Designing a minibinder against a tail fiber assembly protein

The most distinctive residue at this site on the target, a tail fiber assembly protein, is a tryptophan on a β-strand.

Target sequence: MKMHYYKDENNGVWGYDEDQVAAGIVRDGLIEITEKEADKLLAPPPPTKEQLVENAESKKQRLMAEATVMIDTLQGAIDFEMATDEEVKSLKEWKKYRIMLNRVDASKAPDIEWPVKP

Starting binder, 91 residues: QPFSALIAFQFPADEPGRAELYYILRKGRGKMLTDEQLRRALEALRAGDLDAAKAVFEEVQREHPDDEAVQDRADQAINLIKRTARELAAQ

That tryptophan is target W14, and the binder's N-terminal loop starts out against it. Binder helix 1 lies near target L42 and P44, while helix 4 meets a polar helix bearing target E54, K59 and R62. Residues below belong to the binder unless marked as the target's. Every structure, gain, loss and unchanged result here is computed, not measured.

1. D75E is predicted to leave binding about the same. On helix 4, either acid touches target S58 and forms a salt bridge with target R62, and the longer glutamate adds some packing against that arginine. The starting design remains the current lead.

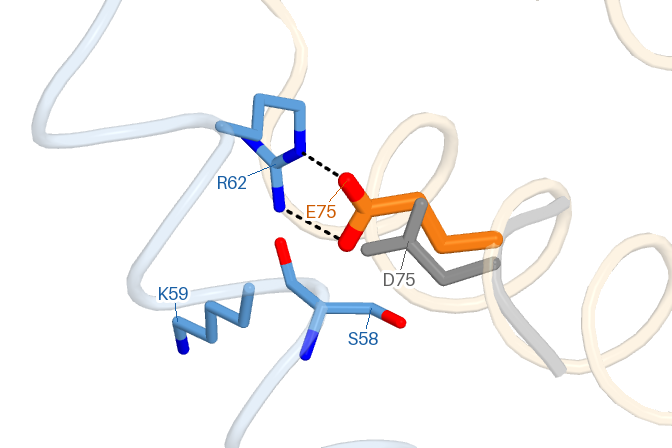
D75E, with the old side chain gray, the new one orange, and target S58, K59 and R62 blue. These views use one predicted model apiece and draw its polar contacts as dashes; the discussion ignores those that don't recur across predictions.

2. S4E/Q61E/D72E/R83K is predicted to diminish binding. S4 and Q61 are marginal to the interface, whereas D72 pairs with target K59 and R62, and R83 with target E54. The mutant cannot be placed reliably, so its contacts offer no explanation.

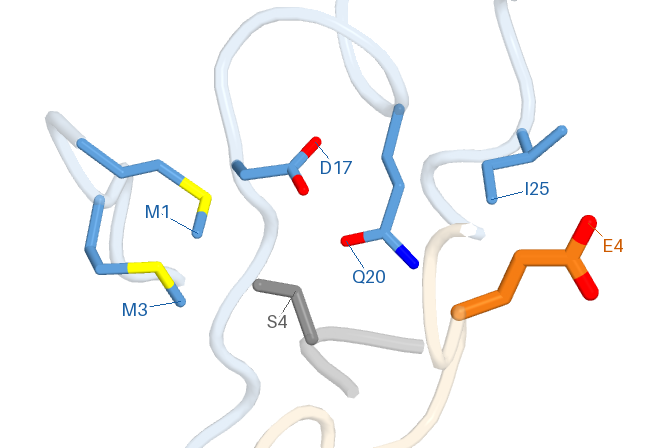
S4E overlaid on the earlier pose, near target D17 and Q20.

3. Q10K/E20I/D75E gives a large predicted boost to binding and becomes the current lead. Loop residue 10 trades contact with target W14 for a salt bridge to target D8, residue 20 leaves target P44, and E75 hydrogen-bonds to target S58. The binder shifts, with R18 and A19 replacing Y23 against target L42 and P44. Since D75E alone is neutral, the gain probably needs at least one of the other mutations.

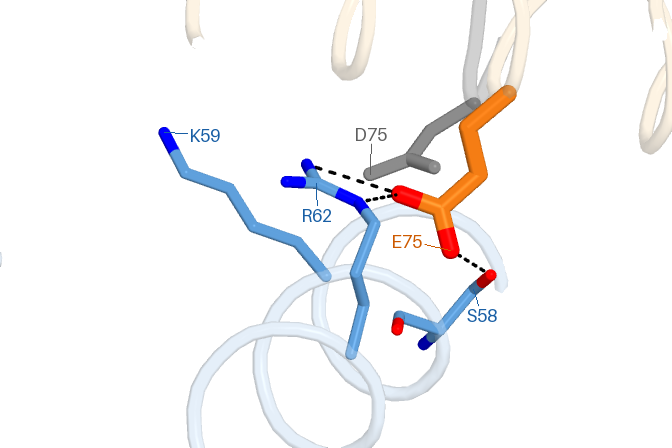
D75E beside target S58, K59 and R62.

4. D35A, in helix 2, diminishes predicted binding. Alanine still touches target M1 but cannot hydrogen-bond to its backbone, and R29 loses its own bond there. The aspartate may help organize a polar network around the target's N-terminus.

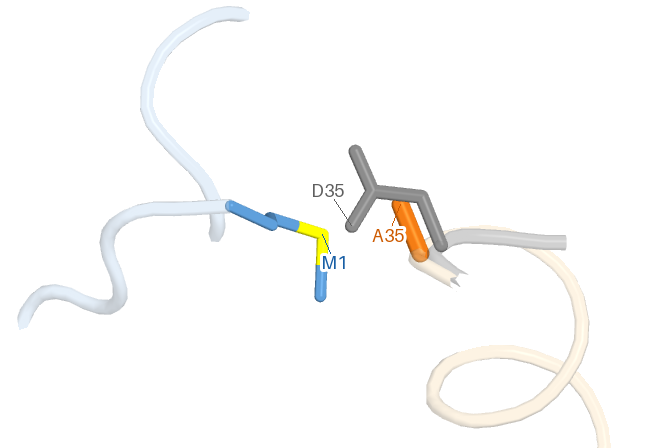
D35A beside target M1.

5. With A8N/L25Y/R83S, binding is expected to diminish. N8 reaches target W14 and Y16, and Y25 meets target M3 and Y5, but serine gives up R83's salt bridge to target E54 and hydrogen bond to target N55. The added packing apparently cannot offset the losses.

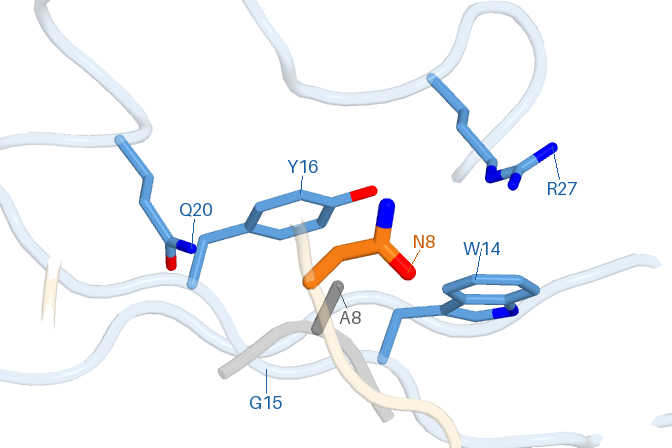
A8N near target W14 and Y16.

6. I7P/F9N/L38V/A53L is predicted to boost binding, and all four mutations carry forward. P7 rests against target W14. N9, replacing a loosely engaged phenylalanine, hydrogen-bonds to the backbone of target G15 and to target Q20, and touches target Y16. Nearby, F11 gains a backbone bond to target V13, suggesting that the loop now pairs with the strand. V38 keeps contact with target M1, and L53 stays outside the interface.

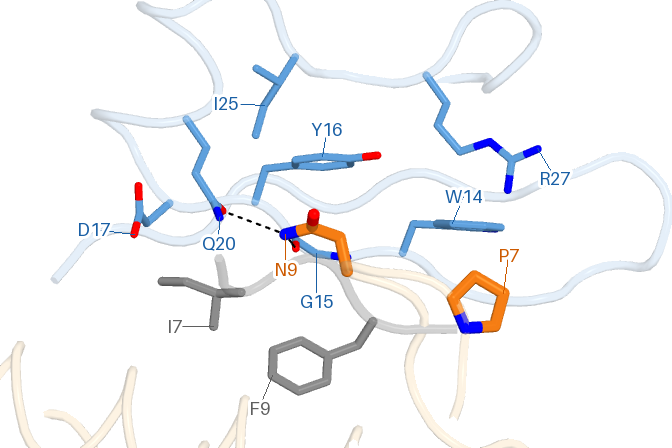
F9N and I7P near target W14, G15, Y16 and Q20.

7. F11V/E15R/R26K/L42M sharply diminishes predicted binding. Valine keeps the backbone bond but loses the ring's contacts with target Y5, W14 and G15. Residue 15 leaves target P45, and K26 pairs with target D39 but no longer target E35. No single loss can be blamed.

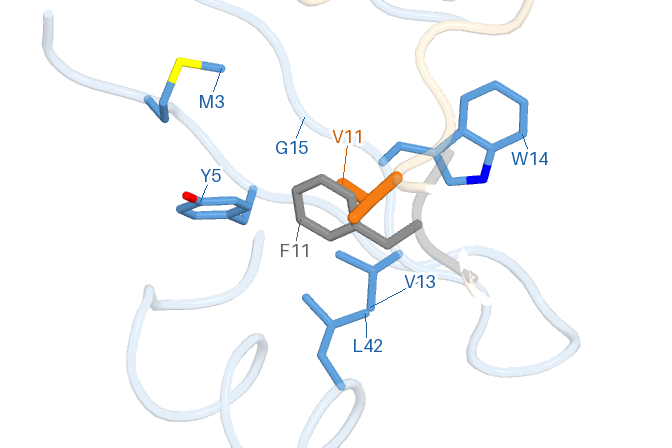
F11V among target Y5, V13, W14 and L42.

8. F11G alone is predicted to diminish binding greatly. The ring's packing against target Y5, V13, W14, G15 and L42 disappears along with the backbone bond. The binder shifts and P7 and N9 lose strand contacts, suggesting that F11 anchors the loop.

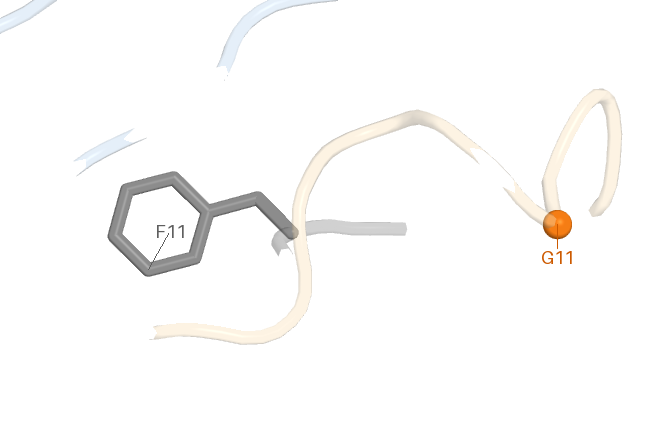
F11G, with the old binder overlaid on the new pose.

9. Predicted binding diminishes steeply with E15Y/L21Y/Y22M/R83F. Y15 and M22 broaden their contacts around target P44, and Y21 stays against target L42. However, F83 cannot form arginine's salt bridges with target E50 and E54, and R29 loses its hydrogen bonds, both plausible costs.

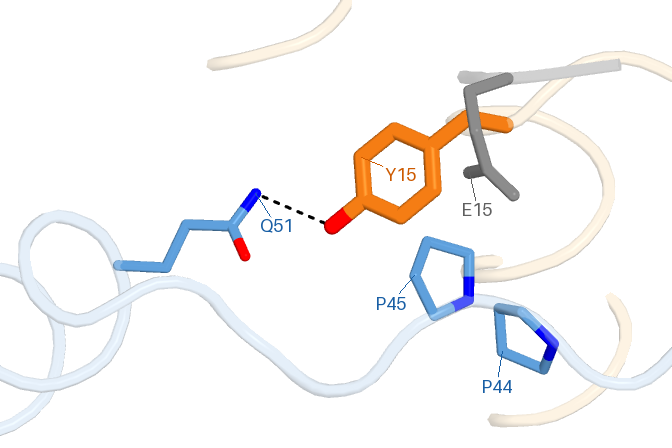
E15Y near target P44, P45 and Q51.

10. N9Y is expected to diminish binding severely. The main-chain bond to target G15 survives, but asparagine's additional bonds to target G15 and Q20 vanish, as does contact with target Y16. A bulky ring seems unable to replace the compact amide.

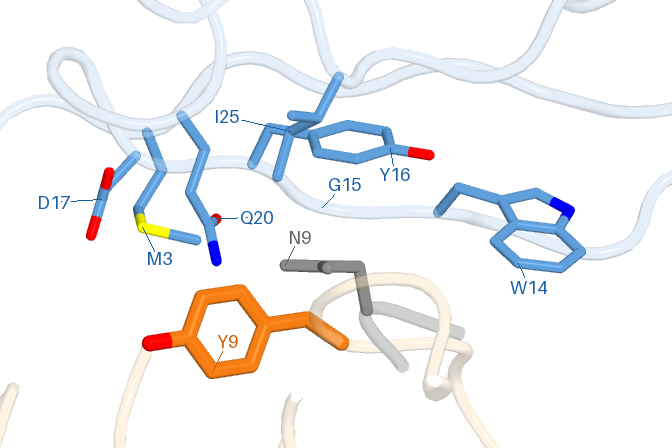
N9Y near target G15, Y16 and Q20.

11. F11Y/E68W/R83A greatly diminishes modelled binding. Tyrosine preserves phenylalanine's contacts, which points tentatively to helix 4: W68 forfeits salt bridges to target R62 and K117, and A83 those to target E50 and E54. A penalty from the tyrosine hydroxyl remains possible.

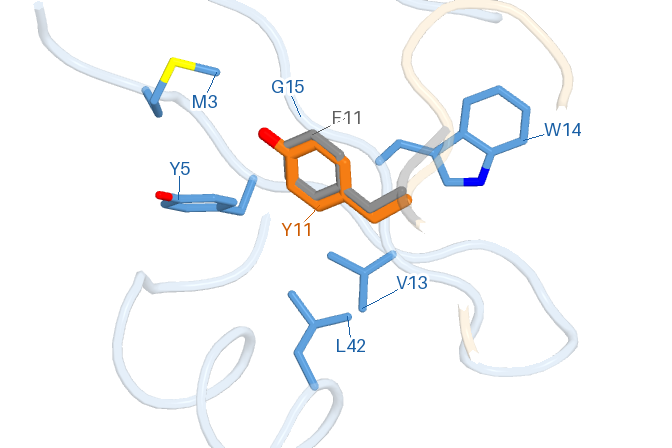
F11Y among target Y5, V13, W14 and L42.

12. N9F, a return to the starting residue, is predicted to diminish binding sharply. As with tyrosine, only the main-chain bond to target G15 remains, and here P7 also leaves target W14. This isolates asparagine as an important part of the current lead.

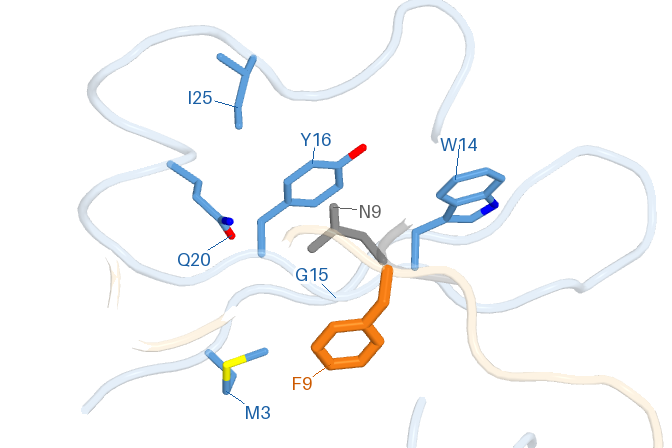
N9F near target W14, G15 and Q20.

13. For N9Y/L21F/R26K/E75D, the prediction is much diminished binding. Y9 only grazes the strand, and F21 in helix 1 loses target L42. K26 and D75 retain their salt bridges, making the aromatic replacements likelier causes, although D75 also drops a bond to the backbone of target K59.

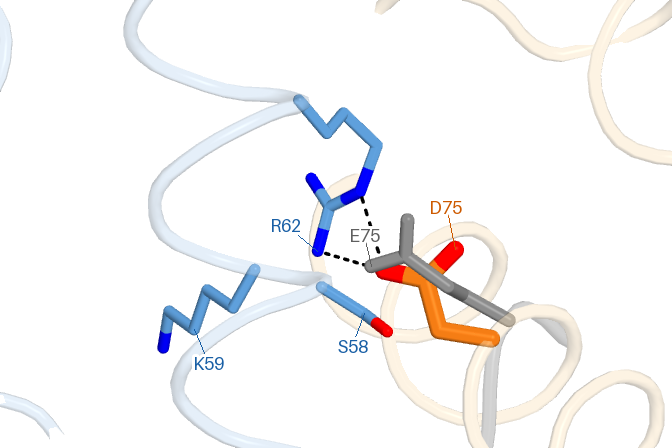
E75D beside target S58, K59 and R62.

14. N9Y/R26K/R83H diminishes computed binding. Residue 9 loses its hydrogen bonds and F11 sheds much of its packing. K26 keeps its acidic partners, while H83 exchanges salt bridges for a hydrogen bond to target Q51. The contacts do not explain why this costs less than N9Y alone.

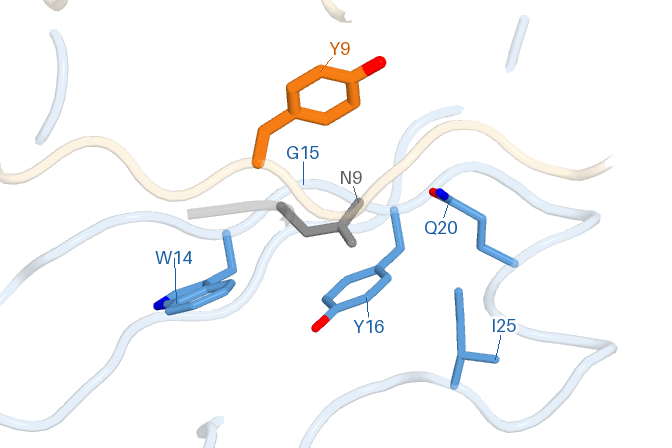
N9Y near target W14, G15 and Y16.

15. Q61K is predicted to boost binding and joins the current lead. Neither side chain at this helix 3 position steadily touches the target. Elsewhere, E68 gains packing with target K117 and N79 with target E54, while E75 leaves target S58. The effect may be indirect, and its cause is unclear.

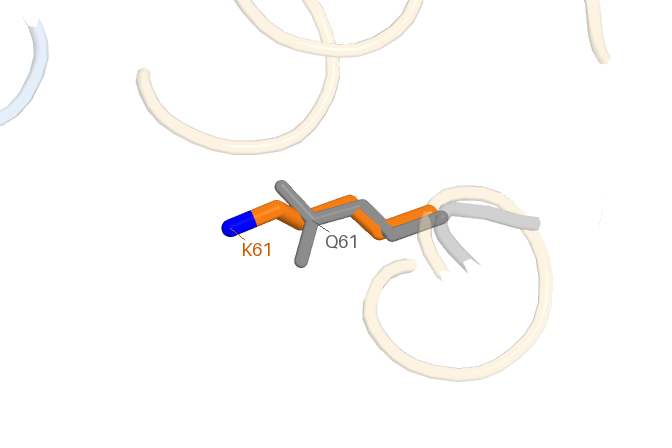
Q61K, with no target residue close enough to draw.

16. Q71E strongly diminishes predicted binding, despite adding a salt bridge to its existing neighbor, target R62. E68, D72 and E75 already engage that arginine, so another acid may crowd helix 4 with negative charge. R26 also loses a hydrogen bond to target Y5, and R83 its pairing with target E50.

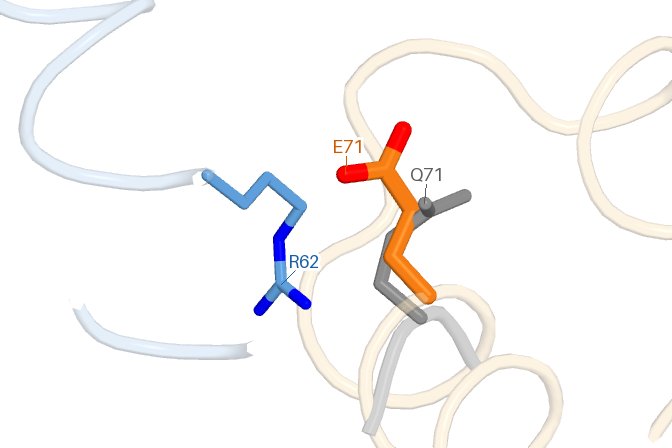
Q71E beside target R62.

17. S4A/N9F/K10A/L25I is expected to diminish binding greatly. A4 stays clear of the target, A10 keeps the lysine's current contact with target W14, and I25 touches target Y5. F9 trades hydrogen bonds for packing that includes target Y5, which F11 loses, hinting that the rings compete in this mutant.

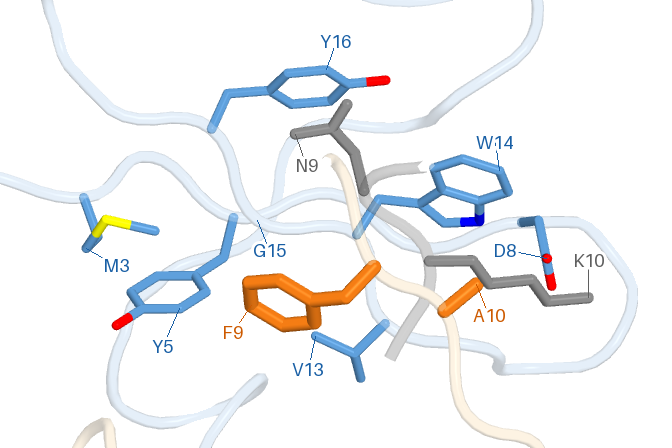
N9F and K10A near target Y5, D8 and W14.

18. With R18P/R39K/L42G, modelled binding diminishes drastically. Proline loses R18's contacts with target L42, A43 and P44, and K39 fails to keep the salt bridges to target D17 and D19. Proline and glycine may also destabilize helices 1 and 2.

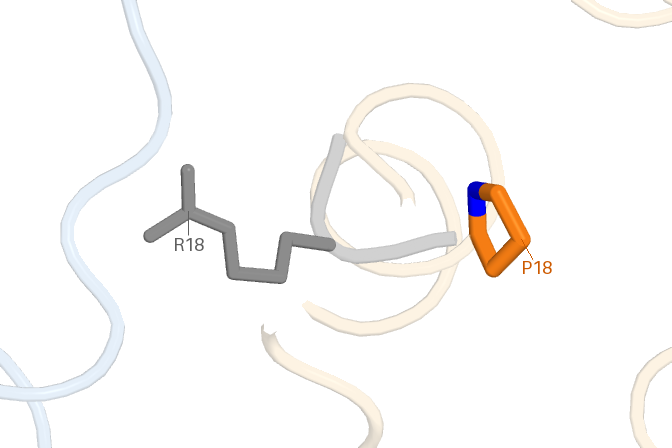
R18P, with the old binder overlaid on the new pose.

19. N9L is predicted to diminish binding sharply. Leucine merely brushes the strand, and both P7 and F11 lose target W14. Because leucine is closer to asparagine in shape than the aromatics are, the missing amide seems a better explanation than bulk alone.

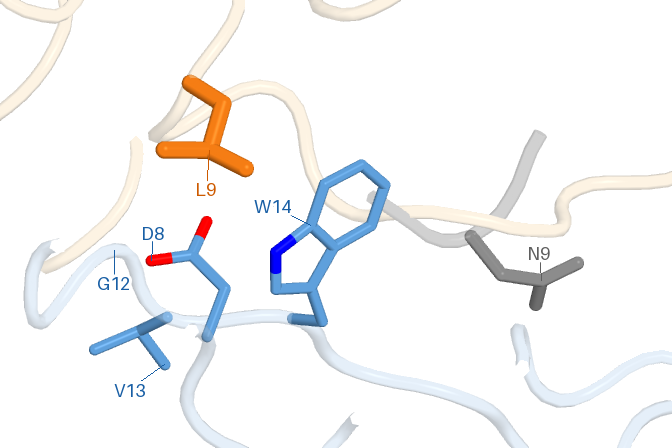
N9L near target V13 and W14, with the old binder overlaid on the new pose.

The best design overall is mutant 15, which carries I7P/F9N/Q10K/E20I/L38V/A53L/Q61K/D75E. It is predicted to bind far better than the start, with a confidently modelled interface.

Final sequence: QPFSALPANKFPADEPGRAILYYILRKGRGKMLTDEQVRRALEALRAGDLDALKAVFEEVKREHPDDEAVQDRAEQAINLIKRTARELAAQ

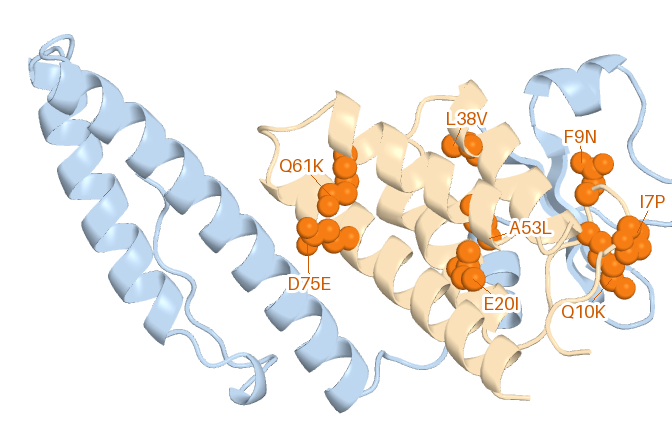
The final complex, with the target pale blue, the binder pale orange and side chains changed from the start as orange spheres.

The predictions favor a loop that follows the strand around target W14. Position 9 needs asparagine's hydrogen-bonding amide, with tyrosine, phenylalanine and leucine all faring much worse. Position 11 favors phenylalanine, whose ring reaches target Y5 and L42, while P7 and K10 lie against the tryptophan.

Around that loop, the models favor polar partners: D35 and R29 at the target's N-terminus, R18 at the backbone of target A43, R26 facing target E35 and D39, and R39 facing target D17 and D19. Helix 4 suits acids at 68, 72 and 75 around target R62, and arginines at 83 and 86 near target E54. Of these, only 35 and 75 are mutated on their own, so the rest are less certain.

The predictions argue against adding an acid at 71, shrinking F11, or trading hydrogen bonds and salt bridges for extra hydrophobic contact.